# Nanobody swaps against a Streptomyces HEPN domain protein

The target was the SAV-6107-like HEPN domain-containing protein from Streptomyces.

Target sequence: MRAEAPVHRWPDVGRMVDWRSADALVLTADSVLNRAVEAPPARELVEERSRRLRRGLGEWCEVFAGATHPGARALVRAGRRRVSRPEGGGGEENAWLVLRQVAALVRGFHDLAVRLRGHEGAESP

Starting nanobody, numbered sequentially along the chain: QVQLQESGGGLVQAGGSLRLSCAASGSISYRNRYTWYRQAPGKQREWVATMKGFLLLKYASSVEGRFTLSRDNAKNTVYLQMNSLKPEDTAVYYCNLQKNGEEYWGQGTQVTVSS

Predicted starting complex, target first:
Amino acid sequence: MRAEAPVHRWPDVGRMVDWRSADALVLTADSVLNRAVEAPPARELVEERSRRLRRGLGEWCEVFAGATHPGARALVRAGRRRVSRPEGGGGEENAWLVLRQVAALVRGFHDLAVRLRGHEGAESP
Amino acid sequence: QVQLQESGGGLVQAGGSLRLSCAASGSISYRNRYTWYRQAPGKQREWVATMKGFLLLKYASSVEGRFTLSRDNAKNTVYLQMNSLKPEDTAVYYCNLQKNGEEYWGQGTQVTVSS
Repeated sequence: MRAEAPVHRWPDVGRMVDWRSADALVLTADSVLNRAVEAPPARELVEERSRRLRRGLGEWCEVFAGATHPGARALVRAGRRRVSRPEGGGGEENAWLVLRQVAALVRGFHDLAVRLRGHEGAESP
Repeated sequence: QVQLQESGGGLVQAGGSLRLSCAASGSISYRNRYTWYRQAPGKQREWVATMKGFLLLKYASSVEGRFTLSRDNAKNTVYLQMNSLKPEDTAVYYCNLQKNGEEYWGQGTQVTVSS
């Protein structure tokens, strides 16, 4: 007989997430990540994307705040650091590079949530 | 500034469904928080569900699994789909919007669930 106790706590993403909005947000993140790192868009677009993606990143951190899986906790810690920092991080950081990091975290949360939504039937470890 | 109009209330038998709408006069954005509250006669107003910001949805335990939030950004409208309705869901339902530190309320829509 094998143990049936759950190993980790996960959020109920099917109930907690507006998936139309989440899918639109990840498309925004992908548009950032698909652009060459050395070719930033206009400053105004960087600022607009940063506000949008940082807001969504904060909400993802809230969705996963109670998760116990180490990978989810790492995403939440990284996300909280980026949400709490000013755009461009304390002055000398390149806002475009920071935006790309925010976008990567949004993509990471989205990928994780999609796997959880894909069911219950996700398999065992 | 922003005006909210609820609709979709009415009389329904227990087990039935209704969809409430909250149409806003301004654009819906990820910076807005939309909340449904309800108030039954003689009771305090109670929280039902919140669409927080961009993607996060939260529900009161009394409606979890039966009520579902959604939005249509093109129509600037938030919906509350209410399934498996019970007589204790009878109340006036209010839409609330928090935007730019300001708070707006609709006039409410009556939902009556008969046994």

Every structure and outcome here came from computational prediction, with nothing measured in an assay.

## Trial 1: L55→F

The binder's L55, in CDR2, rested against target V17, E59 and W60, while its backbone hydrogen-bonded to D18 and E59. L55→F was flagged as a possible affinity gain and was carried forward.

Phenylalanine kept those contacts and also reached the side of target D18, along with S21, A22, L25 and G56. The ring probably filled a largely nonpolar pocket that leucine had left partly empty.

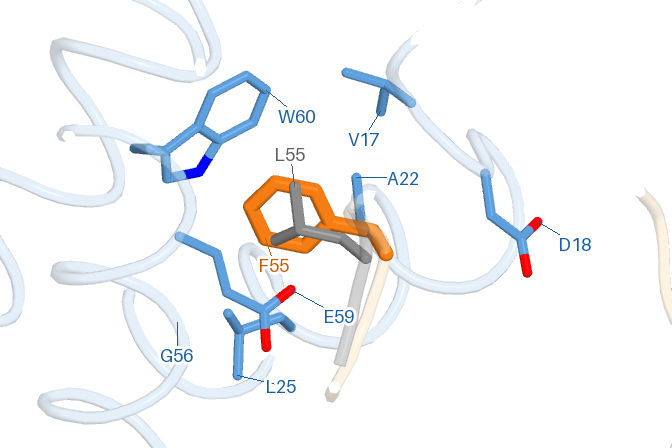
L55→F among target V17, D18, A22, L25, G56, E59 and W60, with the old side chain gray, the new one orange and target residues blue. The close-ups each come from a single predicted structure, whose polar contacts are dashed; only those that persist from model to model count as bonds in the text.

## Trial 2: I28→V

The binder's I28, in CDR1, had no lasting contact with the target. The predicted verdict on I28→V was roughly unchanged binding, and isoleucine stayed.

Valine made no lasting contact either, so trimming the side chain presumably mattered little. Elsewhere, binder Y30 left target R52, binder R31 moved away from target R51, and binder R71 lost a hydrogen bond to target S21.

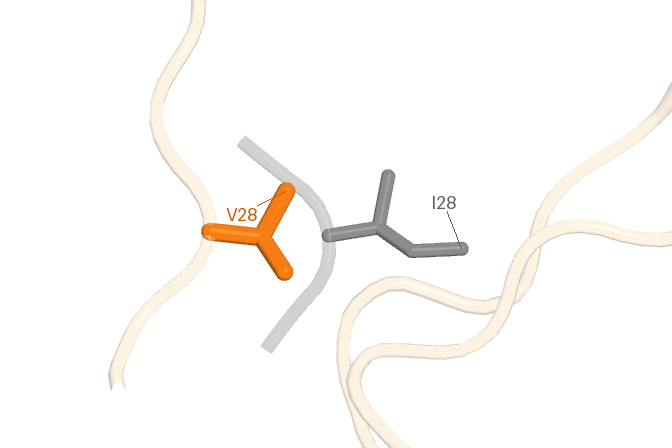
I28→V, with no target residue near enough to be drawn.

## Trial 3: Y30→P

In CDR1, the binder's Y30 lay against target R52 and R55, with a backbone hydrogen bond to R55. With Y30→P, the binder's predicted binding was about level with the best design so far, so the swap was dropped.

Proline only grazed target R55. Binder R31 shifted from near target R51 to near R55, and binder F54 lost touch with target L25. The tyrosine's contacts apparently contributed little.

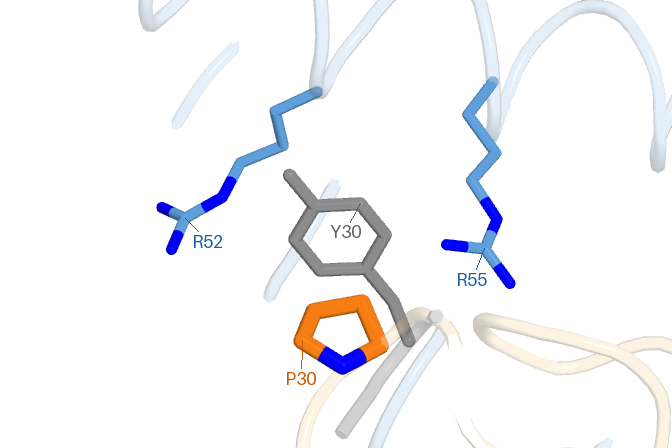
Y30→P beside target R52 and R55.

## Trial 4: F55→W

The binder's F55 occupied the pocket lined by target V17, A22, L25, G56 and W60. Predicted affinity after F55→W fell sharply, and phenylalanine was retained.

The complex could not be modelled reliably, leaving no new contacts to read. Tryptophan's double ring may have been too large for the pocket.

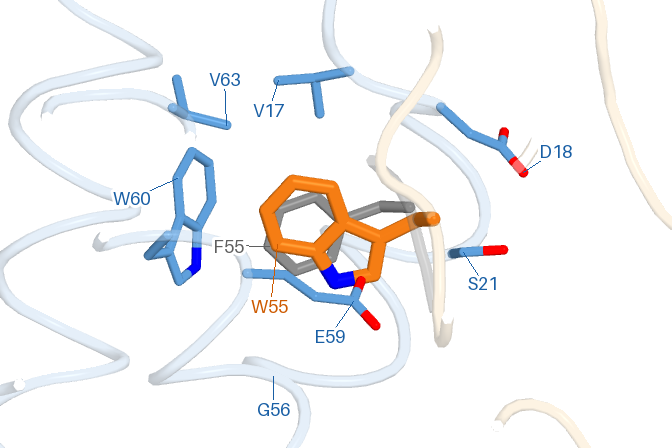
F55→W with target V17, D18, S21, G56, E59, W60 and V63.

## Trial 5: K52→I and F54→L

In CDR2, the binder's K52 formed a salt bridge with target E62. Its F54 touched target L25, R52 and R55, with backbone hydrogen bonds to S21 and E59. Together, K52→I and F54→L were flagged as a possible affinity gain, and both were carried forward.

Isoleucine gave up the salt bridge and found no steady partner, while leucine reproduced the phenylalanine's contacts. The contacts did not explain the gain, and neither swap could be credited alone. The salt bridge and the aromatic ring both seemed dispensable.

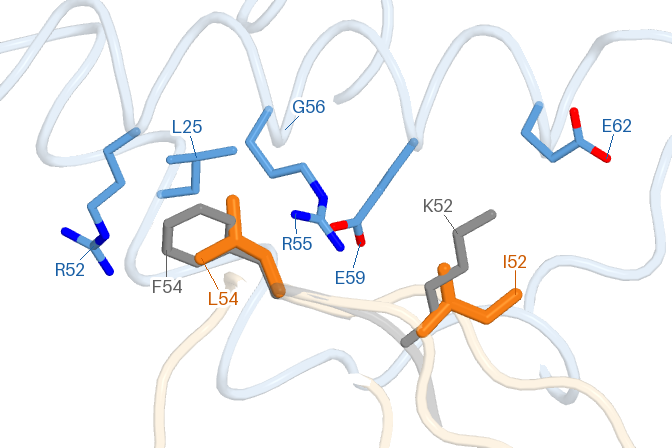
K52→I and F54→L near target L25, R52, R55, G56, E59 and E62.

## Trial 6: I52→Y and L56→N

The binder's I52 had no steady partner. Its L56, also in CDR2, leaned on target E59 and E62 and made a backbone hydrogen bond to E59. The predicted verdict on I52→Y with L56→N was greatly reduced binding, and neither was kept.

No trustworthy bound arrangement emerged. Added bulk at 52 or lost nonpolar surface at 56 could have been responsible, and this trial could not separate them.

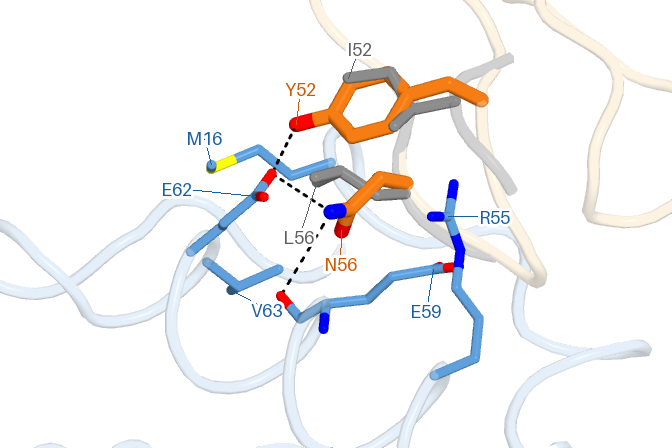
I52→Y and L56→N near target M16, R55, E59, E62 and V63.

## Trial 7: Y30→W and L56→I

The binder's Y30 contacted target R52 and R55, and its L56 contacted target E59 and E62. With Y30→W and L56→I, the binder was predicted to bind about as well as the best design so far, which stayed in place.

Tryptophan touched only target R55, without the backbone hydrogen bond. Isoleucine kept leucine's contacts and added target V63, while binder F55 lost contact with target S21. A similarly sized aliphatic residue seemed acceptable at 56, although the swaps could have offset each other.

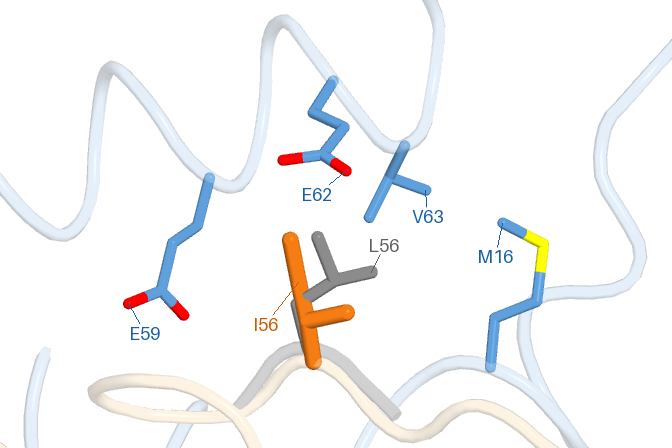
L56→I beside target M16, E59, E62 and V63.

## Trial 8: F55→L

The binder's F55 now touched target V17, D18, S21, A22, G56, E59 and W60. Computed affinity after the reversion F55→L was reduced, so phenylalanine stayed.

Leucine preserved the backbone hydrogen bonds but packed against only target V17, E59 and W60. This mirrored the first trial and suggested that filling the pocket still mattered after the swaps at 52 and 54.

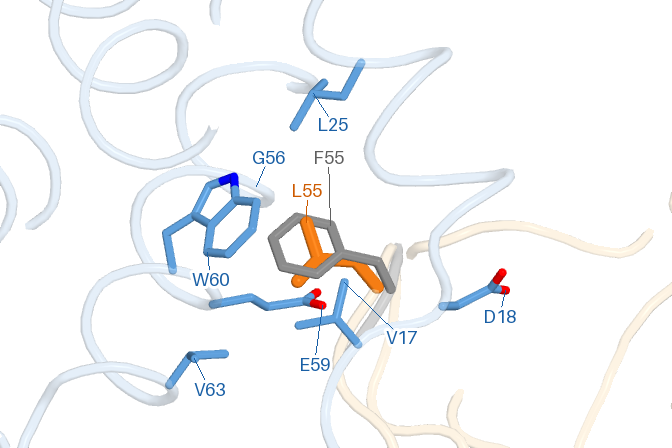
F55→L among target V17, D18, L25, G56, E59, W60 and V63.

## Trial 9: L56→F

The binder's L56 sat against target E59 and E62, the latter also being the salt-bridge partner of binder K58. L56→F was flagged as a possible affinity loss and was discarded.

The ring added contacts with target M16 and V63, but the salt bridge from binder K58 disappeared. The extra bulk may have disturbed that pairing, at a cost the wider packing did not repay.

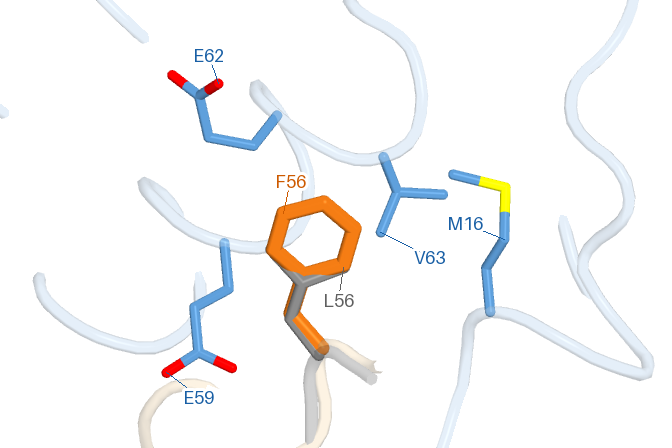
L56→F beside target M16, E59, E62 and V63.

## Trial 10: L56→N

This time the binder's L56, which touched target E59 and E62, was changed to asparagine alone. The predicted verdict on L56→N was much weaker binding, and leucine was retained.

Asparagine held on to target E59 but lost E62, and binder K58 again lost its salt bridge. A new contact between binder M51 and target D18 did not compensate. Leucine's nonpolar surface probably covered the hydrocarbon parts of the glutamates better than a short amide could. This swap alone could have accounted for the drop in trial 6.

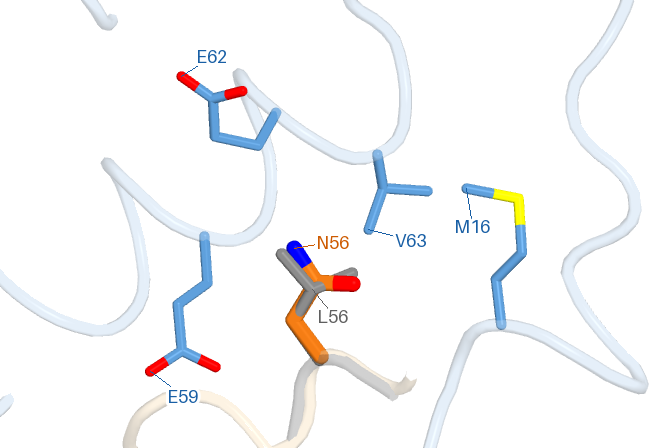
L56→N beside target M16, E59, E62 and V63.

## Trial 11: F55→Y

The ring of binder F55 lay in the pocket beside target V17, A22, G56 and W60. With F55→Y, the binder ranked far below the best design so far in predicted binding, and the swap was dropped.

The modelling gave no dependable complex. Tyrosine differs only by a hydroxyl, so the pocket may have lacked either room or a hydrogen-bond partner for that group.

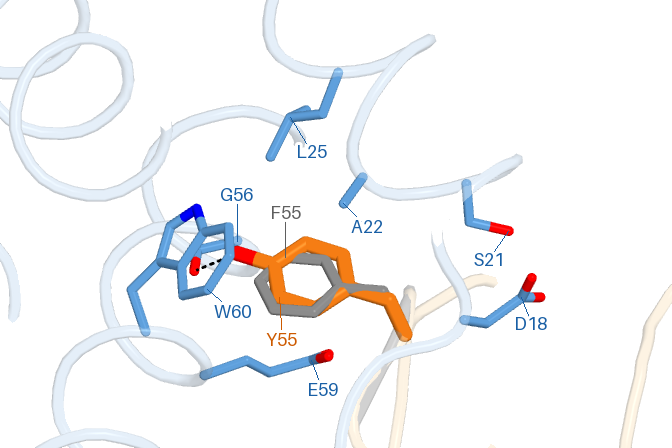
F55→Y with target D18, S21, A22, L25, G56, E59 and W60.

## Trial 12: R31→G and L56→K

The binder's R31, in CDR1, sat near the similarly charged target R51, and its L56 touched target E59 and E62. Expected affinity after R31→G and L56→K was greatly reduced, and neither was kept.

The binder could not be placed with confidence. Lysine might seem suited to the nearby glutamates, but the loss was consistent with position 56 needing a nonpolar side chain. Glycine could also have loosened CDR1, so the cause remained open.

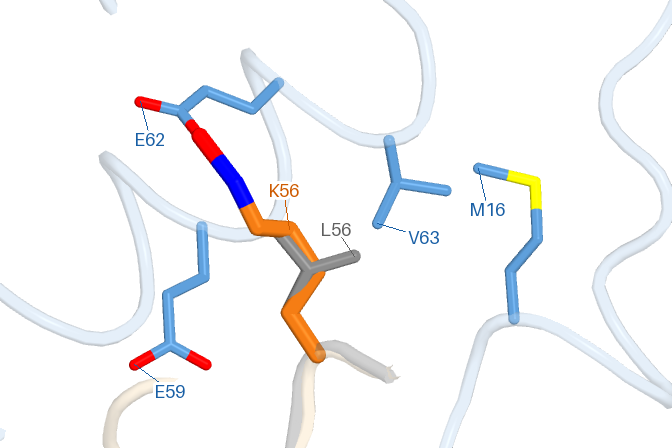
L56→K near target M16, E59, E62 and V63.

## Trial 13: R31→D

The binder's R31 placed a positive charge close to target R51. R31→D was flagged as probably neutral for predicted affinity, and arginine stayed.

Aspartate formed a salt bridge with target R55, while binder Y30 lost its backbone hydrogen bond to that residue. These changes may have cancelled out, or a charge pair at this edge may have been worth little.

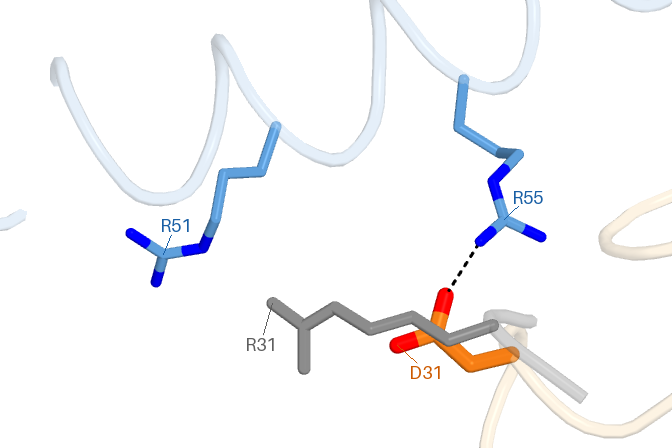
R31→D near target R51 and R55.

## Trial 14: F55→H

The binder's F55 sat between target V17, A22, G56 and W60, anchored by backbone hydrogen bonds to D18 and E59. The predicted verdict on F55→H was severely reduced binding, and phenylalanine remained.

No credible bound structure was obtained. Histidine is smaller than phenylalanine, so excess bulk was an unlikely cause. Burying its polar nitrogens in a largely nonpolar pocket was a more plausible one.

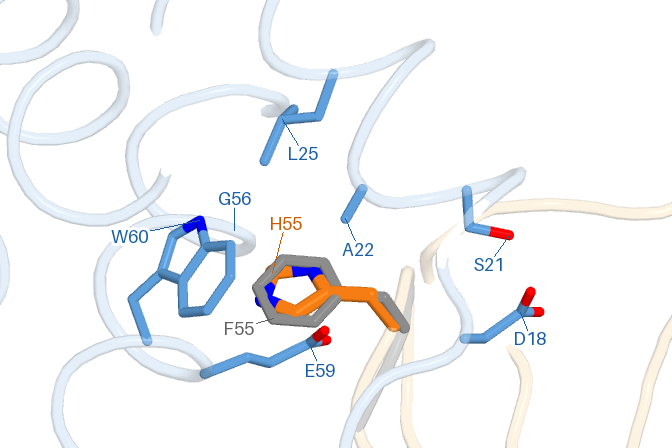
F55→H with target D18, S21, A22, L25, G56, E59 and W60.

## Trial 15: L54→D and L57→K

The binder's L54 touched target L25, R52 and R55. Its L57, in CDR2, lay along target M16, V17 and D18, with a backbone-to-backbone hydrogen bond to M16. With L54→D and L57→K, the binder fell below the best design so far in predicted binding, and both swaps were discarded.

Their backbone hydrogen bonds survived, but aspartate lost leucine's packing and brought a negative charge near target E59. Lysine lost contact with target D18. Binder Y30 also lost its hydrogen bond to target R55, and binder R31 moved away from target R51. Repulsion and poorer packing were plausible causes, though neither swap was isolated.

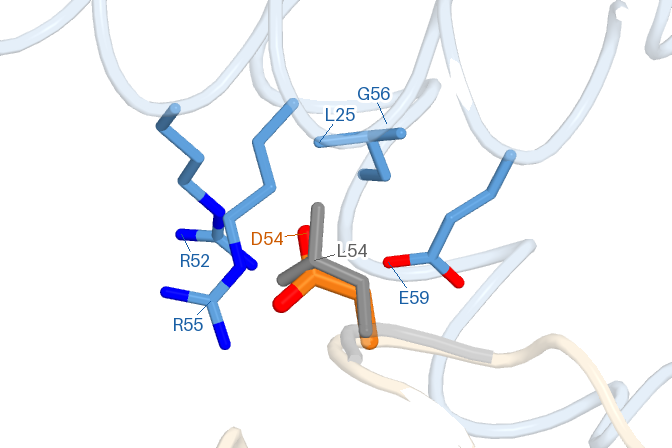
L54→D near target L25, R52, R55, G56 and E59.

## Trial 16: L54→V

The binder's L54 rested on target L25, R52 and R55, with backbone hydrogen bonds to S21 and E59. Predicted affinity after L54→V improved, and the swap was kept.

Valine retained the hydrogen bonds and the contacts with target L25 and R55, trading R52 for G56 and E59. Binder Y30 also reached target R51. The shorter side chain may have let the loop settle closer to the target helix.

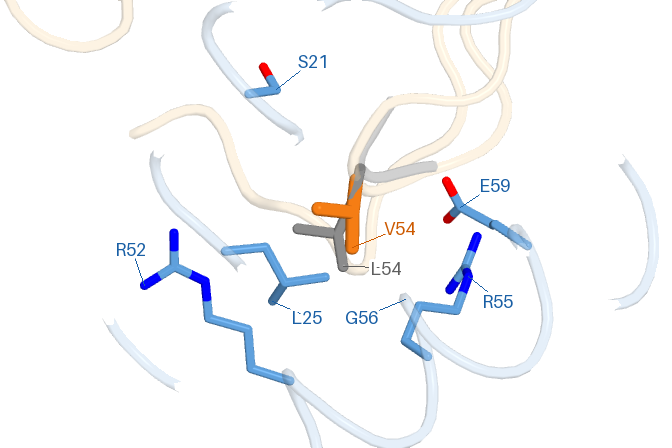
L54→V among target S21, L25, R52, R55, G56 and E59.

## The final design and what the target wants

The best design overall carried K52→I, F54→V and L55→F. It was predicted to bind far better than the starting nanobody, with moderate confidence in the modelled interface.

Final sequence: QVQLQESGGGLVQAGGSLRLSCAASGSISYRNRYTWYRQAPGKQREWVATMIGVFLLKYASSVEGRFTLSRDNAKNTVYLQMNSLKPEDTAVYYCNLQKNGEEYWGQGTQVTVSS

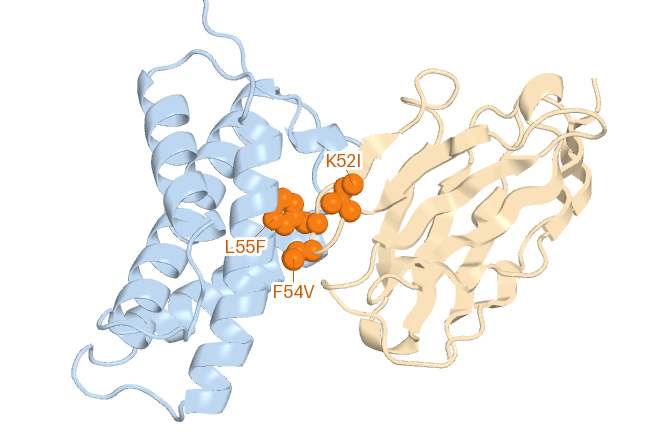
The whole final complex, with the target pale blue, the binder pale orange and the side chains that differ from the start shown as orange spheres.

The predictions favored an interface carried by binder positions 54 to 57 in CDR2, with backbone hydrogen bonds to target M16, D18, S21 and E59. Position 55 did best with phenylalanine in the pocket beside target W60. Leucine appeared to underfill it, and tryptophan, tyrosine and histidine were strongly disfavored.

On either side, the predictions favored aliphatic residues: compact valine at binder position 54, and leucine or possibly isoleucine at 56. Phenylalanine and especially asparagine were swaps to avoid at 56, and both cost the salt bridge from binder K58 to target E62. Charges at 54, 56 and 57 also looked unfavorable, though they were tried only in paired swaps, as was the isoleucine retained at 52.

At the edges, binder E64 paired with target R15 but was never varied. CDR1 tolerated several swaps without a predicted gain. Despite the many charged residues on this face of the target, the predictions mainly rewarded well-fitted nonpolar side chains.